The target was a co-chaperone DjlA N-terminal domain-containing protein from Gammaproteobacteria.

Target sequence: MIASSLKSILKIFDERPSSDKEVQDLFNETVLMTLSRATSVDSNIHPVEVGIARQIVEELTGQDVTDRDIRVASSSAIYEVGSLSRYLNAVSSSLSLDRKLELVNGLAKVINADERITEREVFFFNMVVSDLNLRASDLCGLSQTQSF

Starting minibinder sequence: SSEAEVKKYVKDGQGKIIEAIKEGKSIEEIEKIFQEALKEASDLDDEELLQVAFDLYILLQKYKEKQ

The predicted pose of the binder on its target:
């Protein structure tokens, strides 16, 4: 499951998704990549943050995900911030506004998990928002959004 | 300075959101307060405006988690 998601991630650099299933797979991969990387942004990986990220990835994607899956994804070179930034910019046109806002909401939950937000987490959040071509005004209308 | 303006807008916006929470306003009403706070800060550049938005969004998210 996670291994097939990683294969789909690599595919995004070569082609656009052409079906609802491919769009959903793309969203699932984007959620995994972004939320897993969030657990390692401040150089301290805490089990609480990994557990929250796992839970939210499962909530958003419907996929069974383990703490190990989060740790493996967060350590991958393909998920390094520079590589993630290029990936997010590339997927932006394939994700609906609602999907982007679901991802950003999940990210905020992960970085706010211990009620202590670092400058690195603020930078990471803002990078994700910017790479998805979201504006500050898009955040104003955030609500709990279900997939279509 | 820009930094001082960002801090002022964050503080003003957070105060309004906290007051709305105490008054029992709905999430939709609080989102409108958030939107107005960003509109008041529209003289900031995009990066600075996003910093204001982030701090207000986190406050709102924290309130939603308690509901």

All structures and binding effects described here were predicted by computation, not measured in a laboratory.

## Variant 1: I58M

The swap I58M, in the binder's third helix, was computed to be favorable. The starting design had no reliable placement on the target, whereas Met58 settled against target Ala108, Ile111 and Ile117. Methionine's flexible, unbranched chain probably fitted this nonpolar patch better than isoleucine did. This variant became the working design.

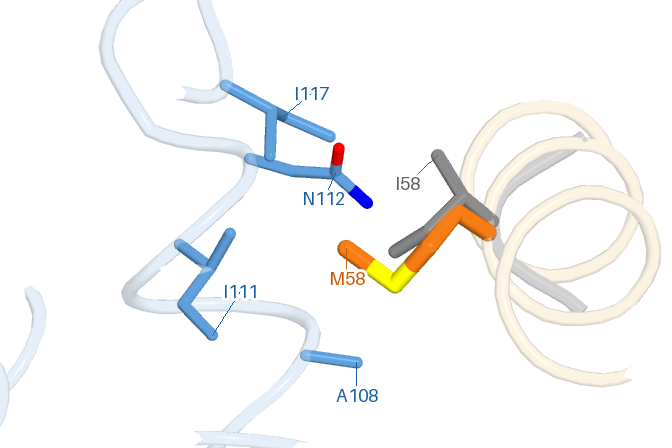
I58M, with the old side chain in gray, the new one in orange, and target Ala108, Ile111, Asn112 and Ile117 in blue. The close-ups each come from a single predicted structure, whose polar contacts are dashed; the text follows the consensus of the predictions, so the two can differ.

## Variant 2: Y57L

With Y57L, predicted affinity was much lower. Tyr57, in the third helix, had rested against target Val104 and Phe125, and with leucine the binding mode became uncertain. Leucine kept the hydrophobic character but presumably lacked the ring's reach and flat surface. Tyr57 stayed.

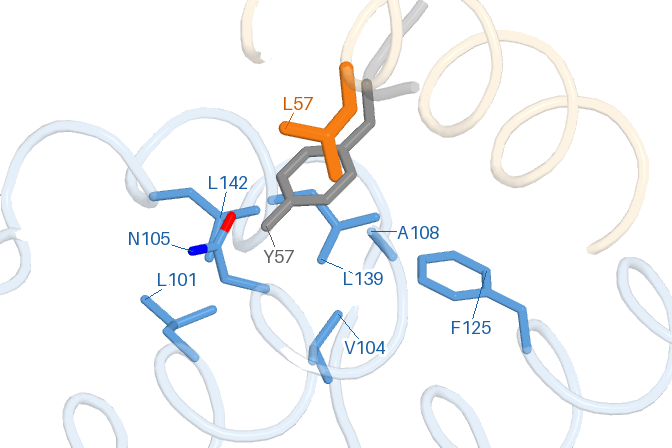
Y57L near target Val104, Asn105, Ala108 and Phe125.

## Variant 3: F54M

F54M scored far below the working design. Phe54, a helical turn from Tyr57, had nestled among target Ile117, Val122 and Phe125. Methionine gave no dependable complex, suggesting that this hydrophobic cluster preferred a rigid ring. The swap was dropped.

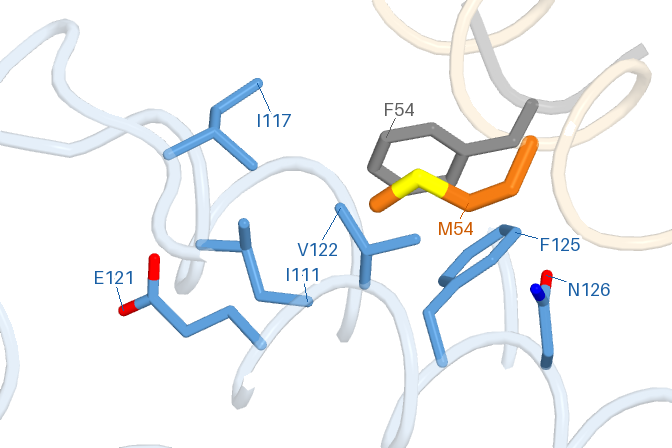
F54M beside target Ile117, Val122 and Phe125.

## Variant 4: Q61L

The predicted effect of Q61L was negative. Gln61, farther along the third helix, had hydrogen-bonded to target Asn105, which leucine's side chain could not do. The variant had no clear placement, leaving it open whether the lost bond or leucine's shape was responsible. Gln61 was retained.

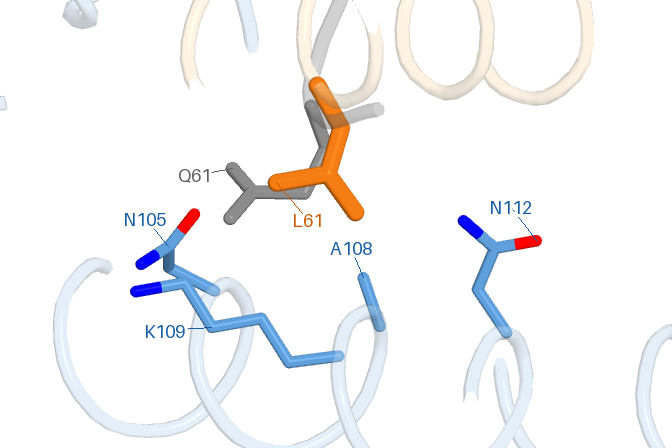
Q61L near target Asn105, Ala108 and Lys109.

## Variant 5: L38A, L49K and Q51R

Together, L38A, L49K and Q51R underperformed badly in silico. Binder Leu38 (second helix) and Leu49 (third helix) had both contacted target Ala136 and Phe148, with Leu38 also reaching Cys140. Binder Gln51 had only grazed target Val122 and Asn126.

The variant could not be placed reliably. Shrinking one leucine and replacing the other with a charged residue plausibly disrupted a shared nonpolar contact, but no single swap could be blamed from this result. None was kept.

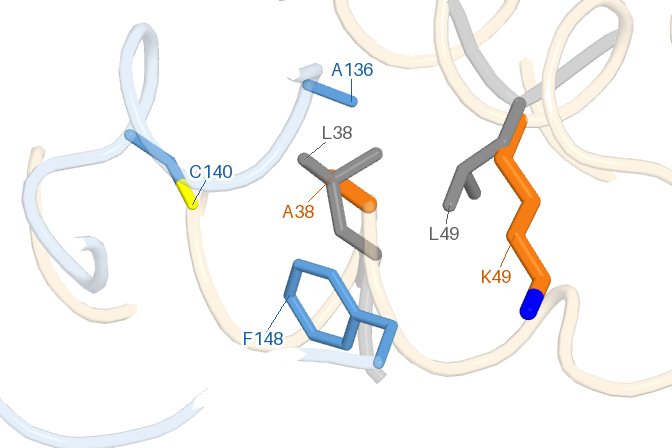
L38A and L49K, overlaid on the earlier design's pose, with target Ala136, Cys140 and Phe148.

## Variant 6: D46E

D46E scored above the working design. Asp46, at the start of the third helix, had formed a salt bridge with Arg135 in a target loop. Glu46 preserved it, lay against the arginine and added a hydrogen bond to the backbone of target Ala136. The extra methylene probably let the same charge reach more partners.

Elsewhere, binder Tyr57 gained contact with target Leu139, while binder Leu50 lost target Asn126 and Val129. Glu46 was carried forward.

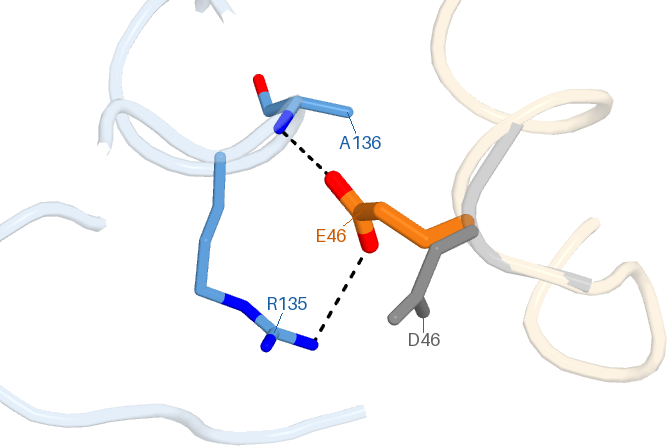
D46E with target Arg135 and Ala136.

## Variant 7: Y57K

Y57K was computed to be strongly unfavorable. Tyr57 had been contacting target Val104, Ala108, Phe125 and Leu139, and hydrogen-bonding to the backbone of Asn105. Lysine yielded no trustworthy arrangement. Like leucine, it lacked the ring, and its charge was probably unwelcome among these nonpolar groups. Tyrosine remained.

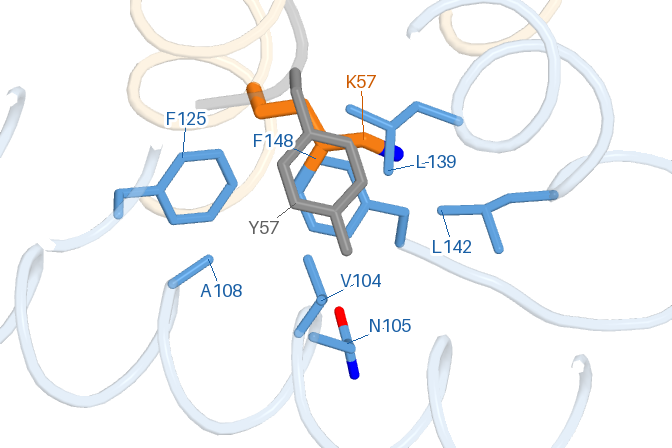
Y57K among target Val104, Asn105, Ala108, Phe125 and Leu139.

## Variant 8: E46N, M58Y and Q61N

Predicted affinity was far lower with E46N, M58Y and Q61N, all in the third helix. Glu46 had engaged target Arg135 and Ala136, Met58 had met target Ala108 and Ile111, and Gln61 had also leaned on Ala108.

The swaps removed a charge, added a bulky ring and shortened a side chain, respectively. Any of these might have explained why the variant found no convincing position, and all were discarded.

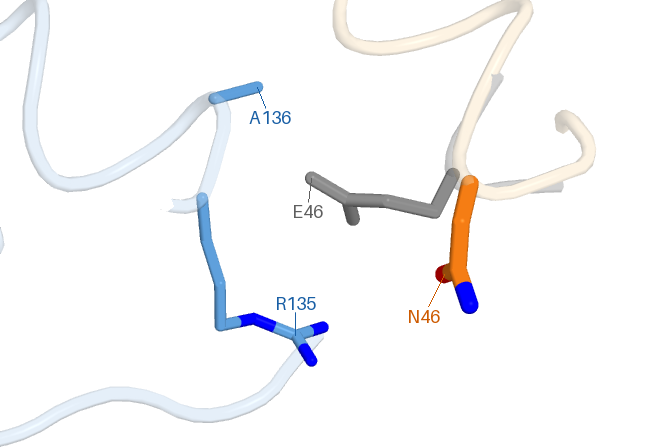
E46N, overlaid on the earlier design's pose, with target Arg135 and Ala136.

## Variant 9: F54Y

F54Y underperformed the working design by a wide margin in silico. Adding just a hydroxyl to the ring that sat among target Ile117, Val122 and Phe125 left the complex ill-defined. The site may have had neither room nor a partner for a polar tip. Phe54 stayed.

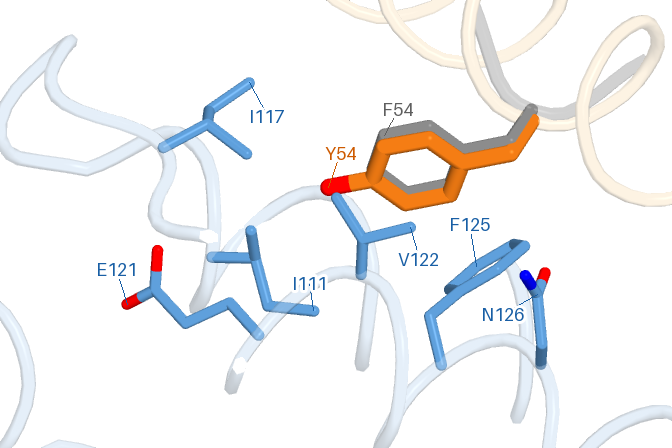
F54Y beside target Ile117, Val122 and Phe125.

## Variant 10: M58F

M58F had a large negative predicted effect. Met58 had fitted against target Ala108 and Ile111, but phenylalanine produced no secure placement. Taken with the original isoleucine, this suggested that the patch needed a slender, adaptable chain as well as hydrophobicity. Methionine was kept.

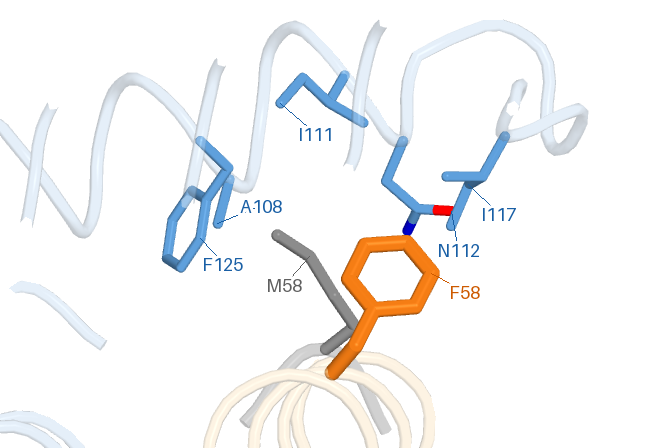
M58F near target Ala108, Ile111 and Ile117.

## Variant 11: Q35N, L50I and F54I

The combination of Q35N, L50I and F54I scored well below the working design. Gln35, in the second helix, had hydrogen-bonded to the backbone of target Cys140 and contacted Cys140 and Leu142. Binder Leu50 had touched target Ala136, and binder Phe54 had occupied its hydrophobic cluster.

No reliable complex emerged. Losing the ring was a likely contributor, but the shorter amide and the added branching near the helix backbone could also have mattered. The set was rejected.

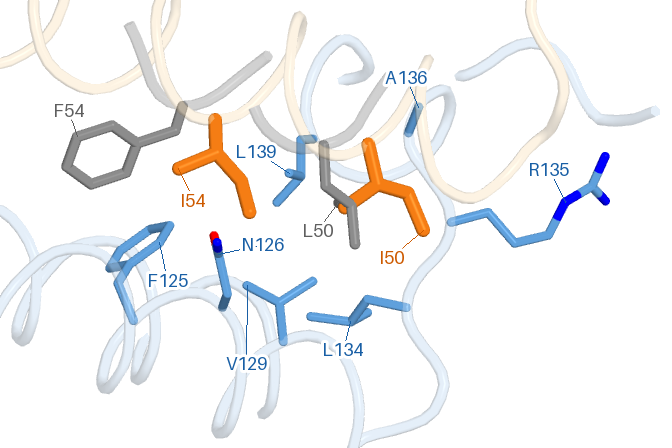
F54I and L50I with target Phe125, Asn126, Val129 and Ala136.

## Variant 12: F34M

F34M was computed to be unfavorable. Phe34, in the second helix, had covered target Leu139 and Cys140, whereas Met34 reached only Cys140. Binder Glu65 also lost its packing against target Lys109. An aromatic ring seemed to suit this spot better than a flexible chain, and the swap was not adopted.

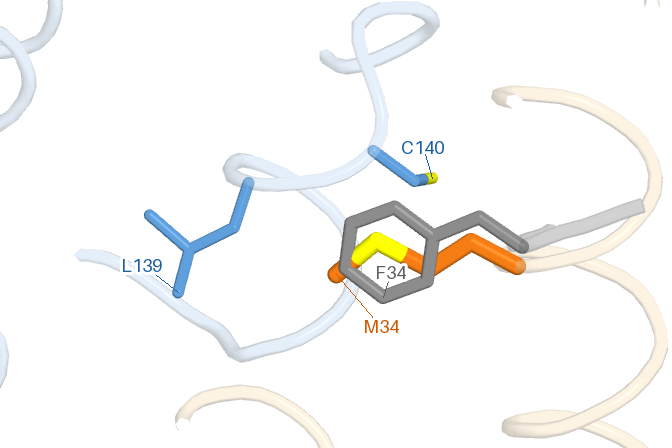
F34M with target Leu139 and Cys140.

## Variant 13: F54L

With F54L, predicted affinity was sharply lower. Phenylalanine's contacts with target Ile117, Val122 and Phe125 gave way to an uncertain binding mode. Since methionine, tyrosine and leucine had each fared poorly alone, the cluster appeared to require a side chain both aromatic and wholly nonpolar. Phe54 was retained.

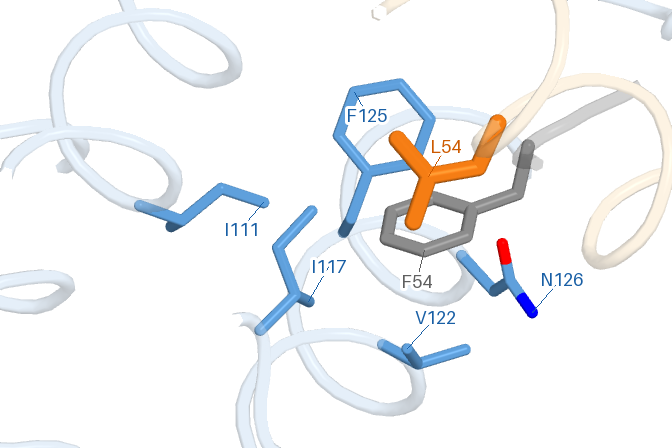
F54L beside target Ile117, Val122 and Phe125.

## Variant 14: L38A

On its own, L38A underperformed heavily in silico. Leu38 had spanned target Ala136, Cys140 and Phe148, and alanine's methyl group was presumably too small to do so. The variant lacked a credible placement, so this swap alone could have accounted for variant 5, though that did not clear its companions. Leu38 stayed.

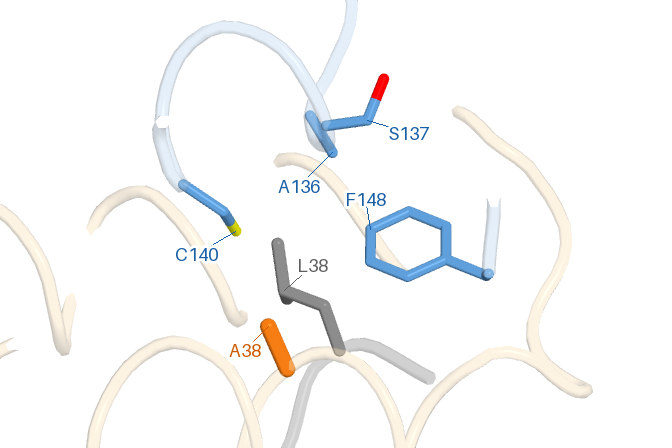
L38A near target Ala136, Ser137, Cys140 and Phe148.

## Variant 15: Q51D

The predicted effect of Q51D was strongly positive. Gln51, in the third helix, had only brushed target Asn126, while Asp51 formed a hydrogen bond with it. The shorter side chain probably held its carboxylate well placed to accept a bond from the asparagine's amide.

Binder Glu31 also gained contacts with target Gly141 and Leu142, so some of the benefit may have arisen elsewhere. Asp51 joined the working design.

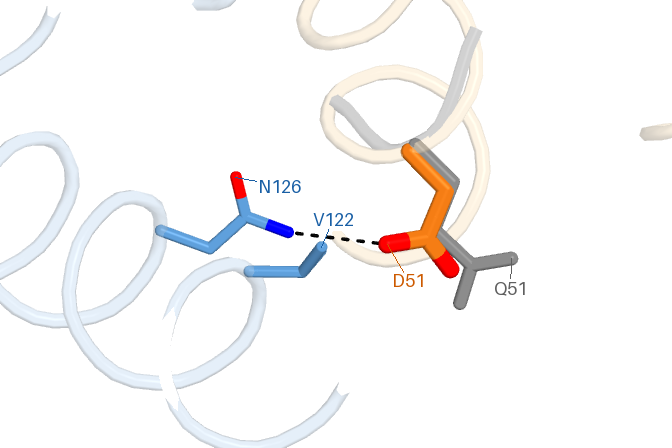
Q51D with target Val122 and Asn126.

## Variant 16: E31V

E31V scored below the working design. Glu31, in the second helix, had lain along the target loop of Cys140, Gly141 and Leu142, but Val31 only skimmed Cys140 and Leu142. Binder Phe34 also lost target Leu139, and binder Leu38 and Lys39 lost target Phe148. Valine was probably too short to keep this helix seated, and Glu31 remained.

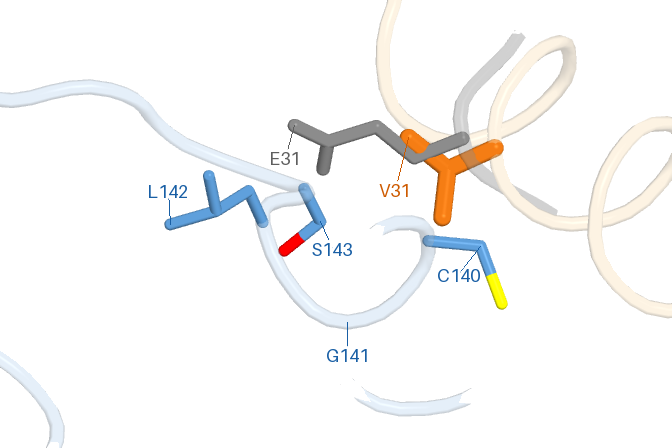
E31V along target Cys140, Gly141, Leu142 and Ser143.

## Variant 17: F34Y, Q61V and E65Q

Together, F34Y, Q61V and E65Q outperformed the working design in silico. Binder Tyr34 kept the ring's contact with target Cys140, gave up Leu139 and hydrogen-bonded to the backbone of Ala136. Binder Val61 packed against target Ala108, where glutamine had lately made only slight contact with Asn105. Binder Gln65 lost glutamate's salt bridge to target Lys109 and scarcely met that residue.

Elsewhere, binder Gln35 gained a hydrogen bond to the backbone of target Ser137, and binder Tyr57 gained one to target Asn105. Binder Leu38 picked up target Ser137. Packing was lost between binder Glu31 and target Leu142, and between binder Gln35 and Leu38 and target Cys140. The gains apparently outweighed the losses, but no individual swap could be credited. All three were kept.

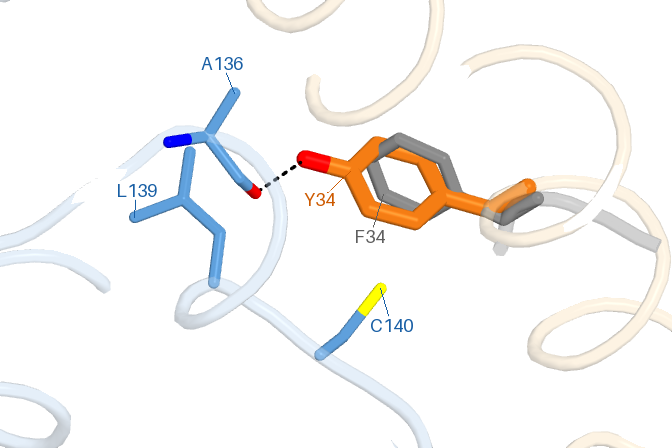
F34Y with target Ala136, Leu139 and Cys140.

## The final design

Variant 17 was the best overall, carrying F34Y, D46E, Q51D, I58M, Q61V and E65Q. Its predicted affinity was far higher than the starting design's, and its interface was modelled with confidence.

Final sequence: SSEAEVKKYVKDGQGKIIEAIKEGKSIEEIEKIYQEALKEASDLDEEELLDVAFDLYMLLVKYKQKQ

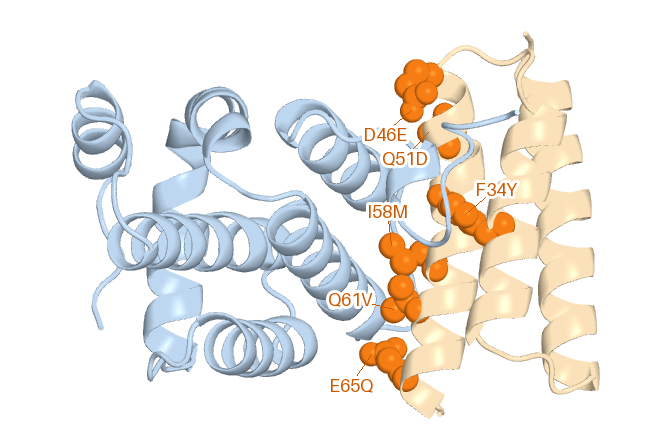
The final complex, with the target in pale blue, the binder in pale orange and side chains that differ from the start as orange spheres.

## What this target wanted from a binder

The predictions favored a hydrophobic core on the binder's third helix. It comprised phenylalanine at 54 against target Ile117, Val122 and Phe125, tyrosine at 57 across target Val104, Ala108, Phe125 and Leu139, and flexible methionine at 58 against target Ala108 and Ile111. Beside this core, they favored a long acid at binder position 46 for target Arg135 and a short one at 51 for target Asn126.

On the second helix, they favored long Glu31, an aromatic ring at 34 and bulky Leu38, facing the target stretch from Ala136 to Gly141. Binder Tyr34, Val61 and Gln65 were supported only as a group.

The predictions disfavored every tested replacement of binder Phe54 or Tyr57, a ring or isoleucine at 58, leucine at 61, methionine at 34, and shortened side chains at 31 or 38. Throughout, shape and reach appeared to matter as much as hydrophobicity.